User: The target is a DUF6879 domain-containing protein from Actinomadura: MSIRRIKVLSEPSSEYMRHALDVAGHLVNAGEDTRWLPRRQTSDLLLPGNDFFVLDGEVVIFNVLDGDDGRAEQQLWTEADVVEQCRSAFESAWARAVPHRDYHSA

The starting design is a 68-residue minibinder: SERRFLEKYIAIVRRVNAGEINQATAFVRIQVAAGKLPEWEPVLRELVEKLPDRPPRKSFEEIVAEAQ

Where does it sit?

Advisor: Binder helix 1 lies along the target's helix around H26, L27 and A30 and the adjoining G31 and E32. Helices 2 and 3 cover target strands bearing F53, L55, I61, Q74 and L76, beside the loop residue D56. All structures and binding changes here are computed predictions, not experimental observations. Each mutant of the binder is compared with the template, the best design so far, which is initially the starting sequence.

User: In helix 1, V13 rests against the target's A30, G31 and E32. What does V13T do?

Advisor: Predicted binding is weaker. Threonine touches target I3 and E32 but leaves A30 and G31, and binder Q23 loses its hydrogen bond to the target's S2 backbone. Replacing a methyl with a hydroxyl probably spoils a close nonpolar fit.

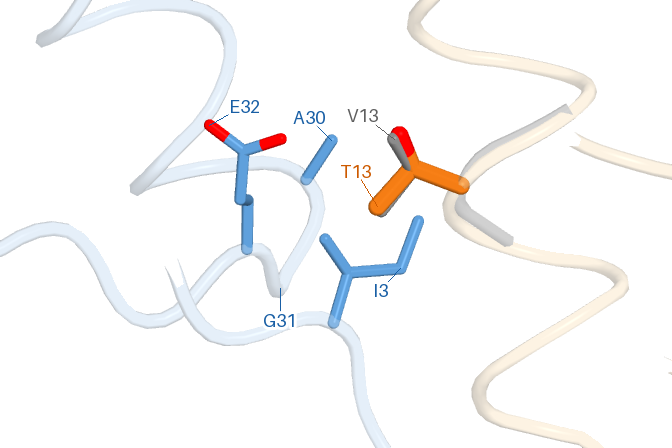
V13T with target I3, A30, G31 and E32, showing the old side chain in gray, the new in orange and target residues in blue. Throughout, dashed lines are the polar contacts of just the one model drawn; the description keeps to bonds found in a majority of the models.

User: The neighboring R14 only grazes target A30. What about V13T+R14E?

Advisor: This scores far below the template, and no reliable binding pose emerges. Since V13T alone costs less, the charge reversal at 14 seems to add harm, though arginine's faint contact doesn't explain why.

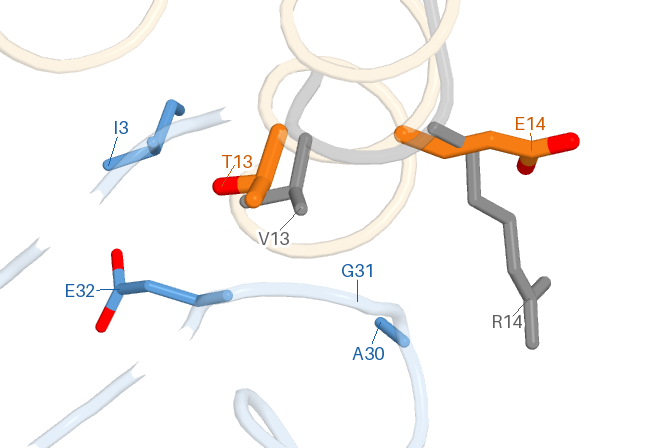
V13T+R14E overlaid on the template's pose, with target I3, A30, G31 and E32.

User: Y9 in helix 1 hydrogen-bonds to target R5 and E32 and leans on L27. The backbone of A24 in helix 2 bonds to target D56. How does Y9F+A24D fare?

Advisor: The predicted effect is strongly negative, and the binder cannot be placed with confidence. Phenylalanine lacks tyrosine's hydrogen-bonding hydroxyl, while aspartate would bring negative charge near target D56. Either could be responsible.

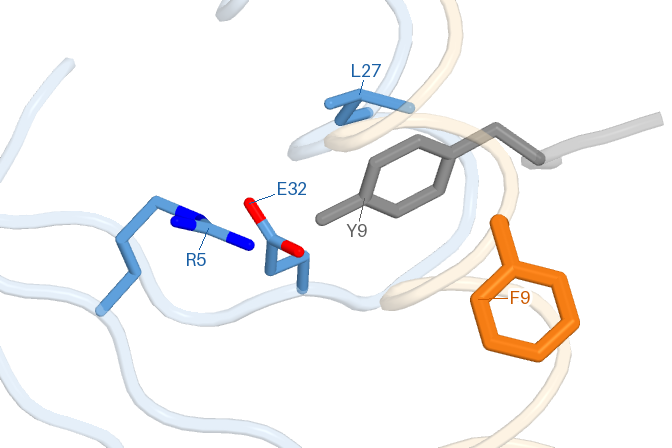
Y9F overlaid on the template's pose, with target R5, L27 and E32.

User: And V13K, replacing the valine against target A30, G31 and E32?

Advisor: It is inferior by the score. Lysine touches target G31 and bonds to its backbone, and binder R54 gains a salt bridge to target E58. However, binder E2, Y9 and V16 lose their contacts with target H19, R5 and I3, respectively. The long, charged side chain may unsettle helix 1.

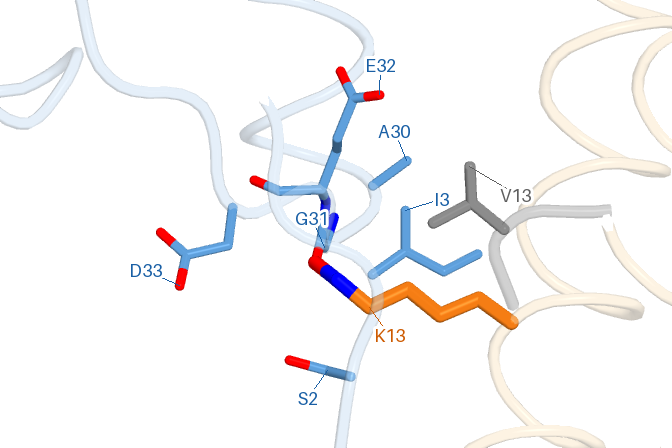
V13K with target S2, I3, A30, G31, E32 and D33.

User: L47 in helix 3 lies on target L55 and I61. What happens with L47W?

Advisor: Predicted binding is much weaker. Tryptophan touches the same residues, so the contacts alone don't account for it. Its rigid double ring may be too bulky for a spot that leucine fits.

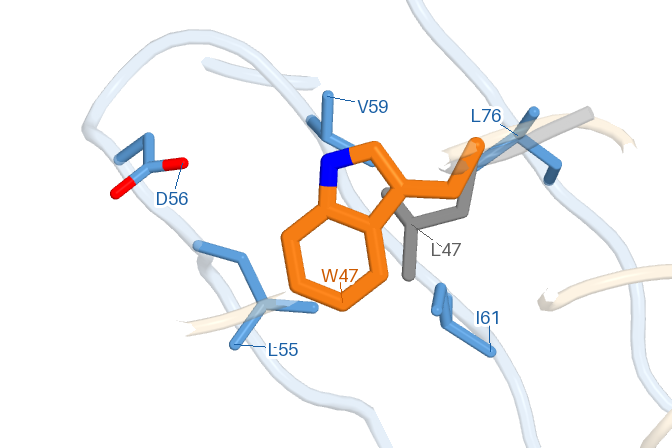
L47W with target L55, D56, V59, I61 and L76.

User: K8 in helix 1 has no lasting target contact. Q23 in helix 2 touches target L55 and D56 and bonds to the S2 and D56 backbones. What of K8R+Q23E?

Advisor: The score is essentially unchanged, so the template stays. R8 remains out of contact. E23 keeps the interactions with target L55 and D56 but loses the S2 bond and puts like charges close together. Binder N17 gains a bond to the target's I3 backbone, which may compensate.

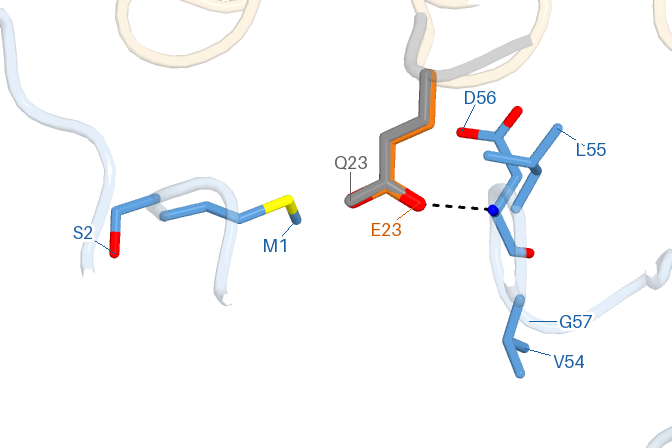
Q23E with target M1, S2, V54, L55, D56 and G57.

User: W40 in helix 3 covers target A72 and Q74. How does W40H compare?

Advisor: It scores below the template. Histidine bonds to the target's Q74 backbone and touches Q75 and L76, while binder L47, K50 and L51 each lose some packing. The smaller ring probably lets helix 3 shift to a poorer position.

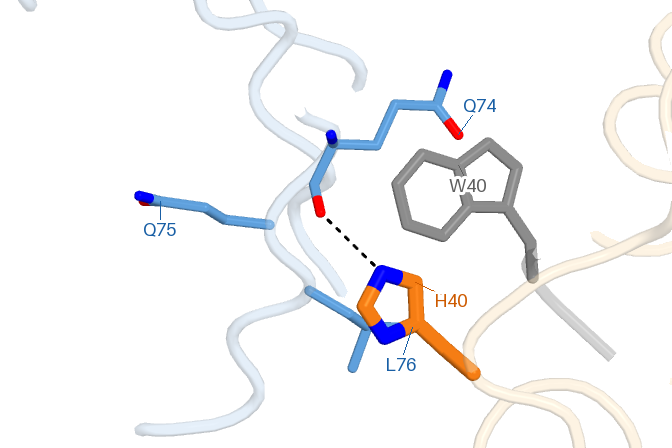
W40H with target Q74, Q75 and L76, the template overlaid on the mutant's pose.

User: L6 in helix 1 sits against target H26 and L27, and L47 against L55 and I61. What does L6E+L47F give?

Advisor: A large negative effect is predicted. E6 only brushes target V23 and H26. F47 reaches target L55, V59, I61 and L76, but binder K50 and L51 lose contact with target T78 and E58. Lost nonpolar packing at 6 and crowding at 47 are both plausible causes.

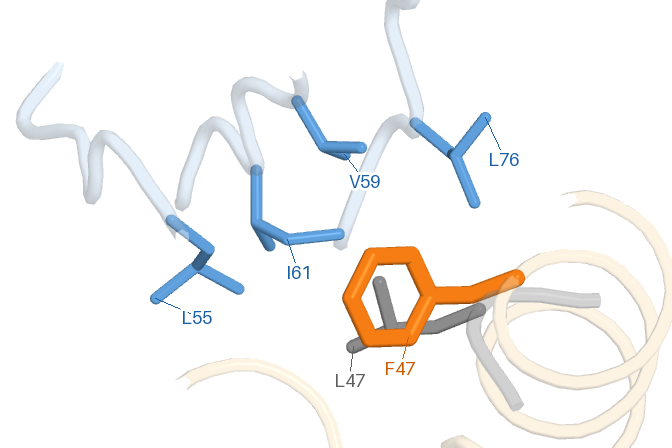
L47F with target L55, V59, I61 and L76.

User: E2 in helix 1 hydrogen-bonds to target H19. What if it changes along with the valine on target A30, G31 and E32, in E2D+V13A?

Advisor: Predicted binding weakens. D2 has no persistent contact, A13 merely skims target I3, and binder N17 and Q23 lose their bonds to the target's G31 and S2 backbones. Both replacements may be too short, though their effects can't be separated.

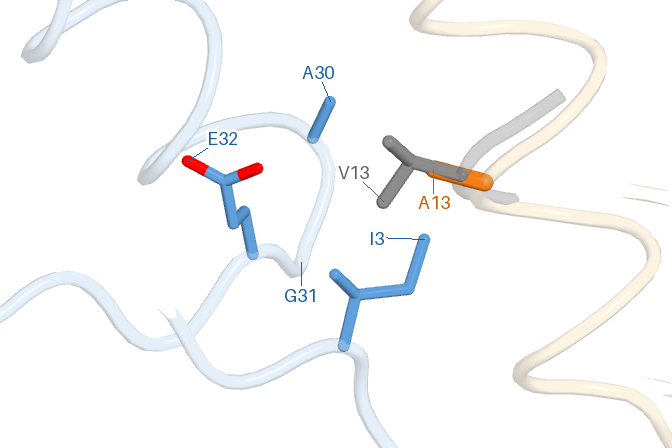
V13A with target I3, A30, G31 and E32.

User: How about L6F+Q23Y, changing the leucine on target H26 and L27 and the glutamine bonded to the target's S2 and D56 backbones?

Advisor: By the score, this mutant is inferior. F6 keeps leucine's partners. Y23 lies against target M1, I3 and D56 without glutamine's hydrogen bonds, and binder A24 loses its bond to D56 too. That lost network is a likely cause, although L6F may contribute.

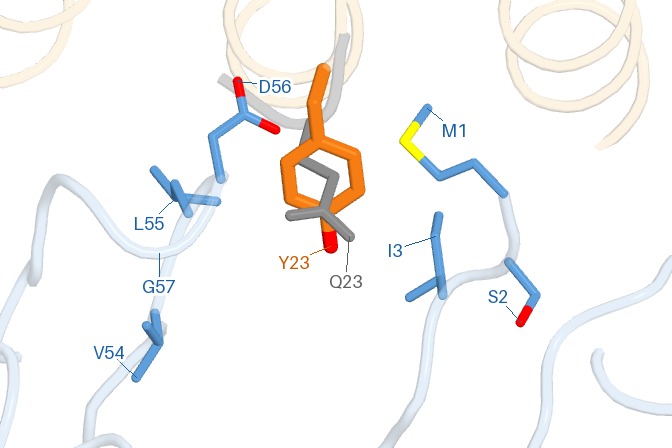
Q23Y with target M1, S2, I3, V54, L55, D56 and G57.

User: Y9 bonds to target R5 and E32, and L47 contacts target L55 and I61. What comes of Y9L+L47N?

Advisor: The predicted effect is negative. L9 retains only the packing against target L27, and N47 hardly reaches target L55, V59 and L76. Missing hydrogen bonds at 9 and a small polar group on a greasy surface at 47 could each hurt.

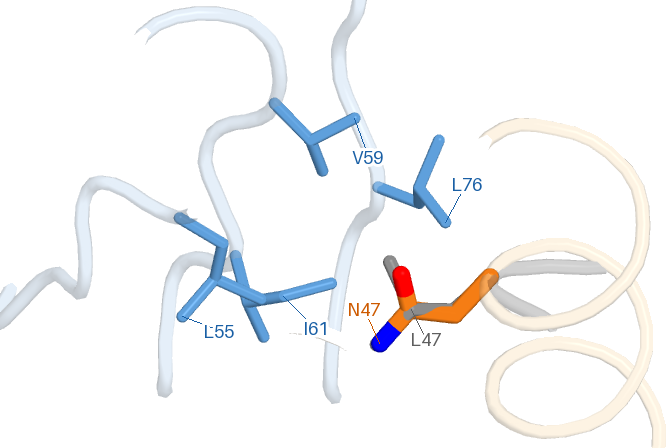
L47N with target L55, V59, I61 and L76.

User: F27 in helix 2 nestles among target F53, L55, I61 and Q74. What does F27L do?

Advisor: It scores far below the template and yields no dependable pose. Leucine is also hydrophobic, so the size and flat shape of the aromatic ring are probably what this patch needs.

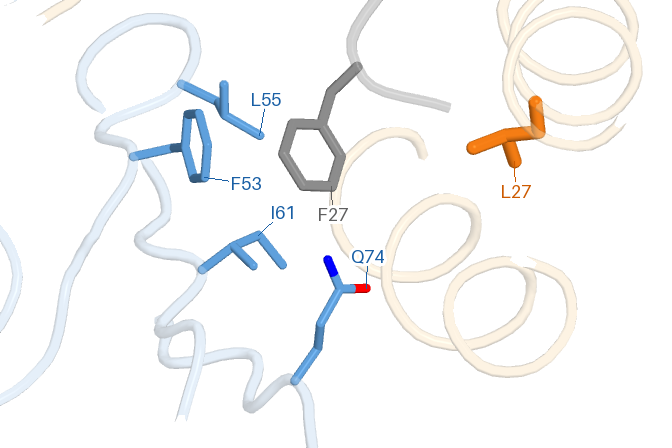
F27L overlaid on the template's pose, with target F53, L55, I61 and Q74.

User: T25, also in helix 2, makes no regular contact with the target. And T25E?

Advisor: Predicted binding is stronger, and this mutant becomes the template. E25 stays out of contact too. Binder A24 now touches target L55, while binder K50 and L51 draw away from target T78, E58 and V59. These shifts don't clearly explain the gain; glutamate may help indirectly, since it suits a helix better than threonine does.

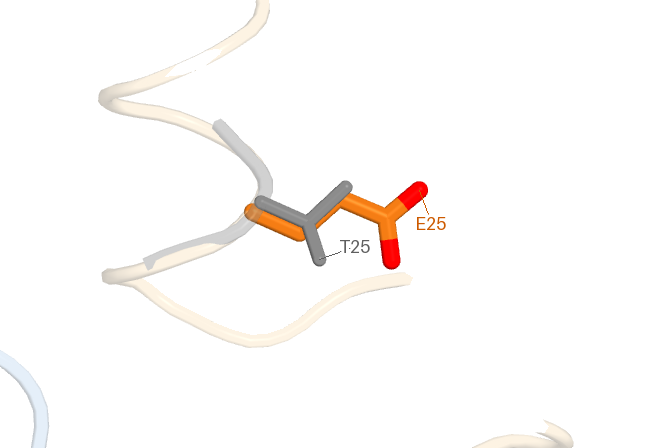
T25E, with no target residue near enough to be drawn.

User: In this template's helix 3, E46 rests on target L76, and K50 just brushes L76 and T78. What about E46A+K50I?

Advisor: The pair is superior by the score and joins T25E in the template. A46 has only slight contact with target L76, while I50 settles on target V59, which binder L47 leaves. Binder N22 gains a hydrogen bond to target D56. Removing charges beside this hydrophobic surface probably helps, but neither mutation can be credited alone.

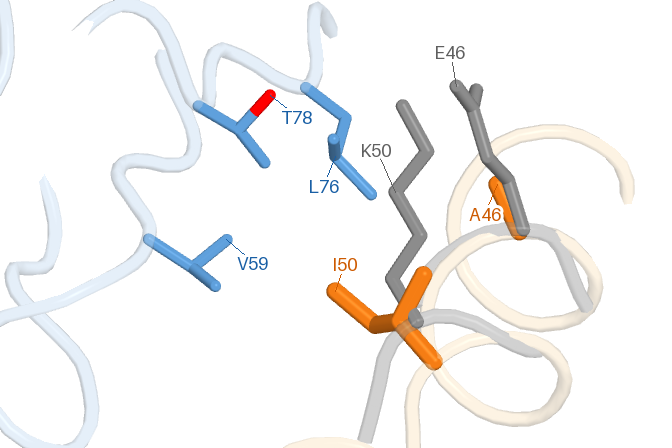
E46A+K50I with target V59, L76 and T78.

User: L37, in a binder loop, has no sustained target contact. What does L37I change?

Advisor: The predicted effect is neutral, and the mutation is not kept. Isoleucine also stays clear of the target, as might be expected for a conservative swap there.

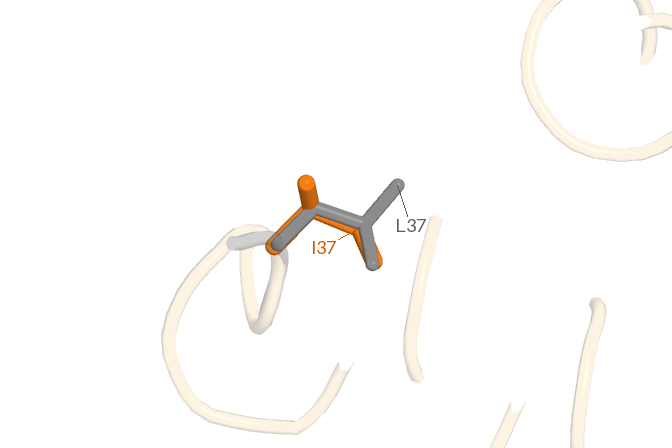
L37I, with no target residue close enough to show.

User: V64 in helix 4 is likewise out of contact. How does V64L do?

Advisor: It scores below the template. L64 doesn't engage the target either, though binder I50 gains target L76 and binder L6 loses target L27. The larger side chain might disturb the binder's own packing, but the contacts give no direct explanation.

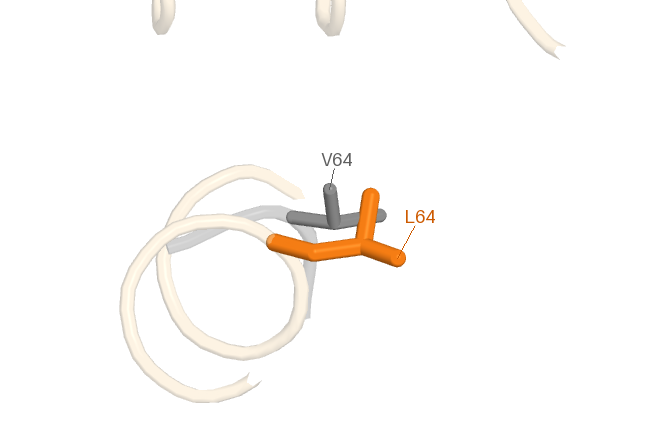
V64L, with no target residue in range to be drawn.

User: Neither F5 in helix 1 nor L51 in the loop after helix 3 consistently touches the target now. What of F5Y+L51Q?

Advisor: It scores about level with the template, which is retained. Y5 makes no firm contact, and Q51 grazes target D56 and V59. Helix 3 gains some packing, perhaps offsetting losses that include binder N22's bond to target D56.

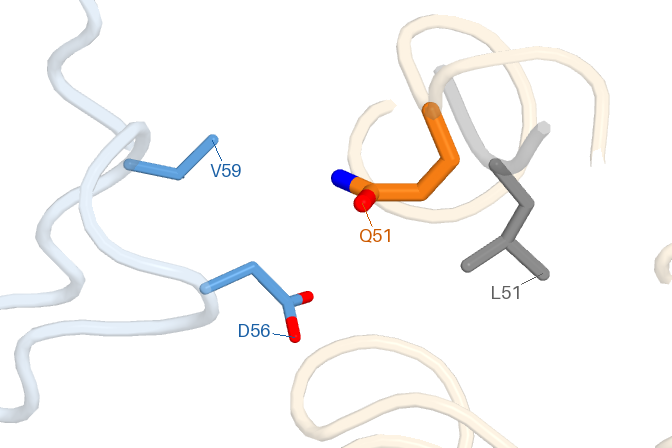
L51Q with target D56 and V59.

User: What happens with R14L, at the arginine that skims target A30?

Advisor: Predicted binding is weaker. Leucine touches A30 just as lightly. Binder N17 moves its hydrogen bond from the target's G31 backbone to that of A30, and binder N22 loses its bond to target D56. Together with the R14E mutant, this suggests an indirect role for arginine, perhaps through its positive charge.

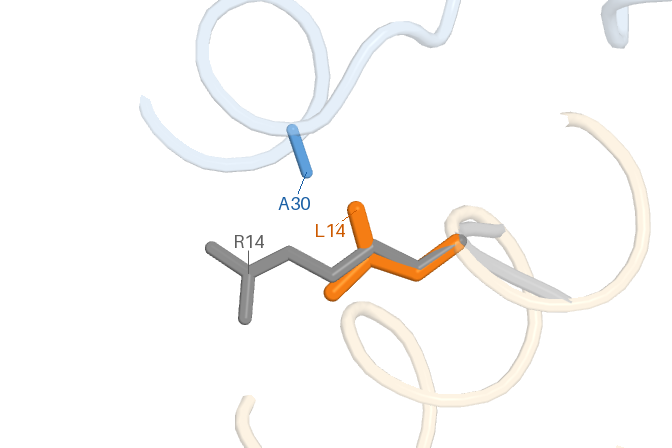
R14L with target A30.

User: D53 shares a binder loop with L51, and neither holds a target contact. How does L51Q+D53E fare?

Advisor: The predicted effect is negative. Q51 only brushes target D56, and E53 stays away. Binder N22, A24 and W40 lose interactions with target D56, L55 and N63, respectively, but they also do so in the neutral F5Y+L51Q, so the drop remains unexplained.

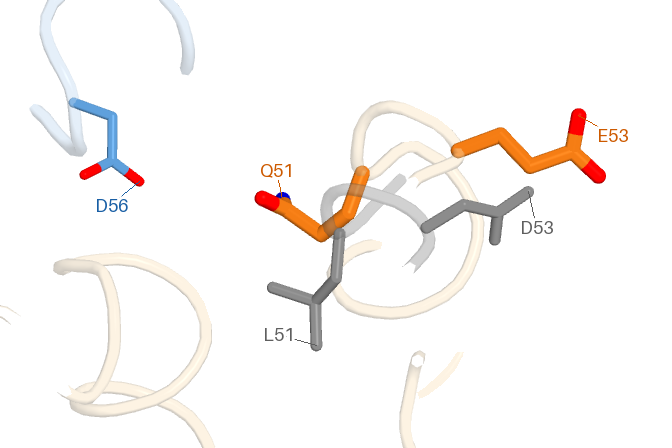
L51Q+D53E with target D56.

User: Which design is best overall?

Advisor: T25E+E46A+K50I, which scores above the starting design and has a confidently predicted interface.

Its sequence is: SERRFLEKYIAIVRRVNAGEINQAEAFVRIQVAAGKLPEWEPVLRALVEILPDRPPRKSFEEIVAEAQ

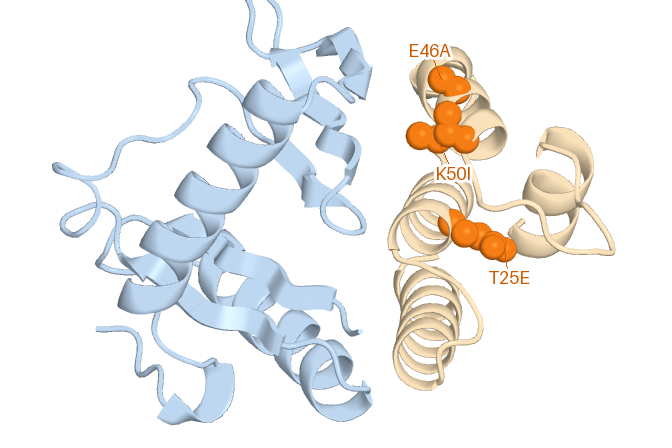
The final complex, with the target in pale blue, the binder in pale orange and side chains that differ from the start as orange spheres.

User: What does this target want from a binder?

Advisor: The predictions favor well-fitted hydrophobic side chains on the target's strands: an aromatic F27 against F53, L55 and I61, a broad W40 over Q74, and a medium-sized L47 on L55, supported by V43. Beside them, uncharged A46 and I50 are favored as a pair.

In helix 1, they favor a compact, nonpolar V13 against target A30, G31 and E32, and keeping R14. They also lean toward L6 on target H26 and L27, Y9 bonding to target R5 and E32, and E2 reaching target H19, although those positions change only in double mutants. Binder N22, Q23 and A24 hydrogen-bond around target D56, with glutamate apparently tolerated at 23. Away from the interface, E25 and V64 are preferred.

The predictions argue against shrinking the rings at 27 or 40, putting a bulky aromatic at 47, or making 13 polar. They also warn against counting on a new hydrogen bond when it comes at the cost of existing packing.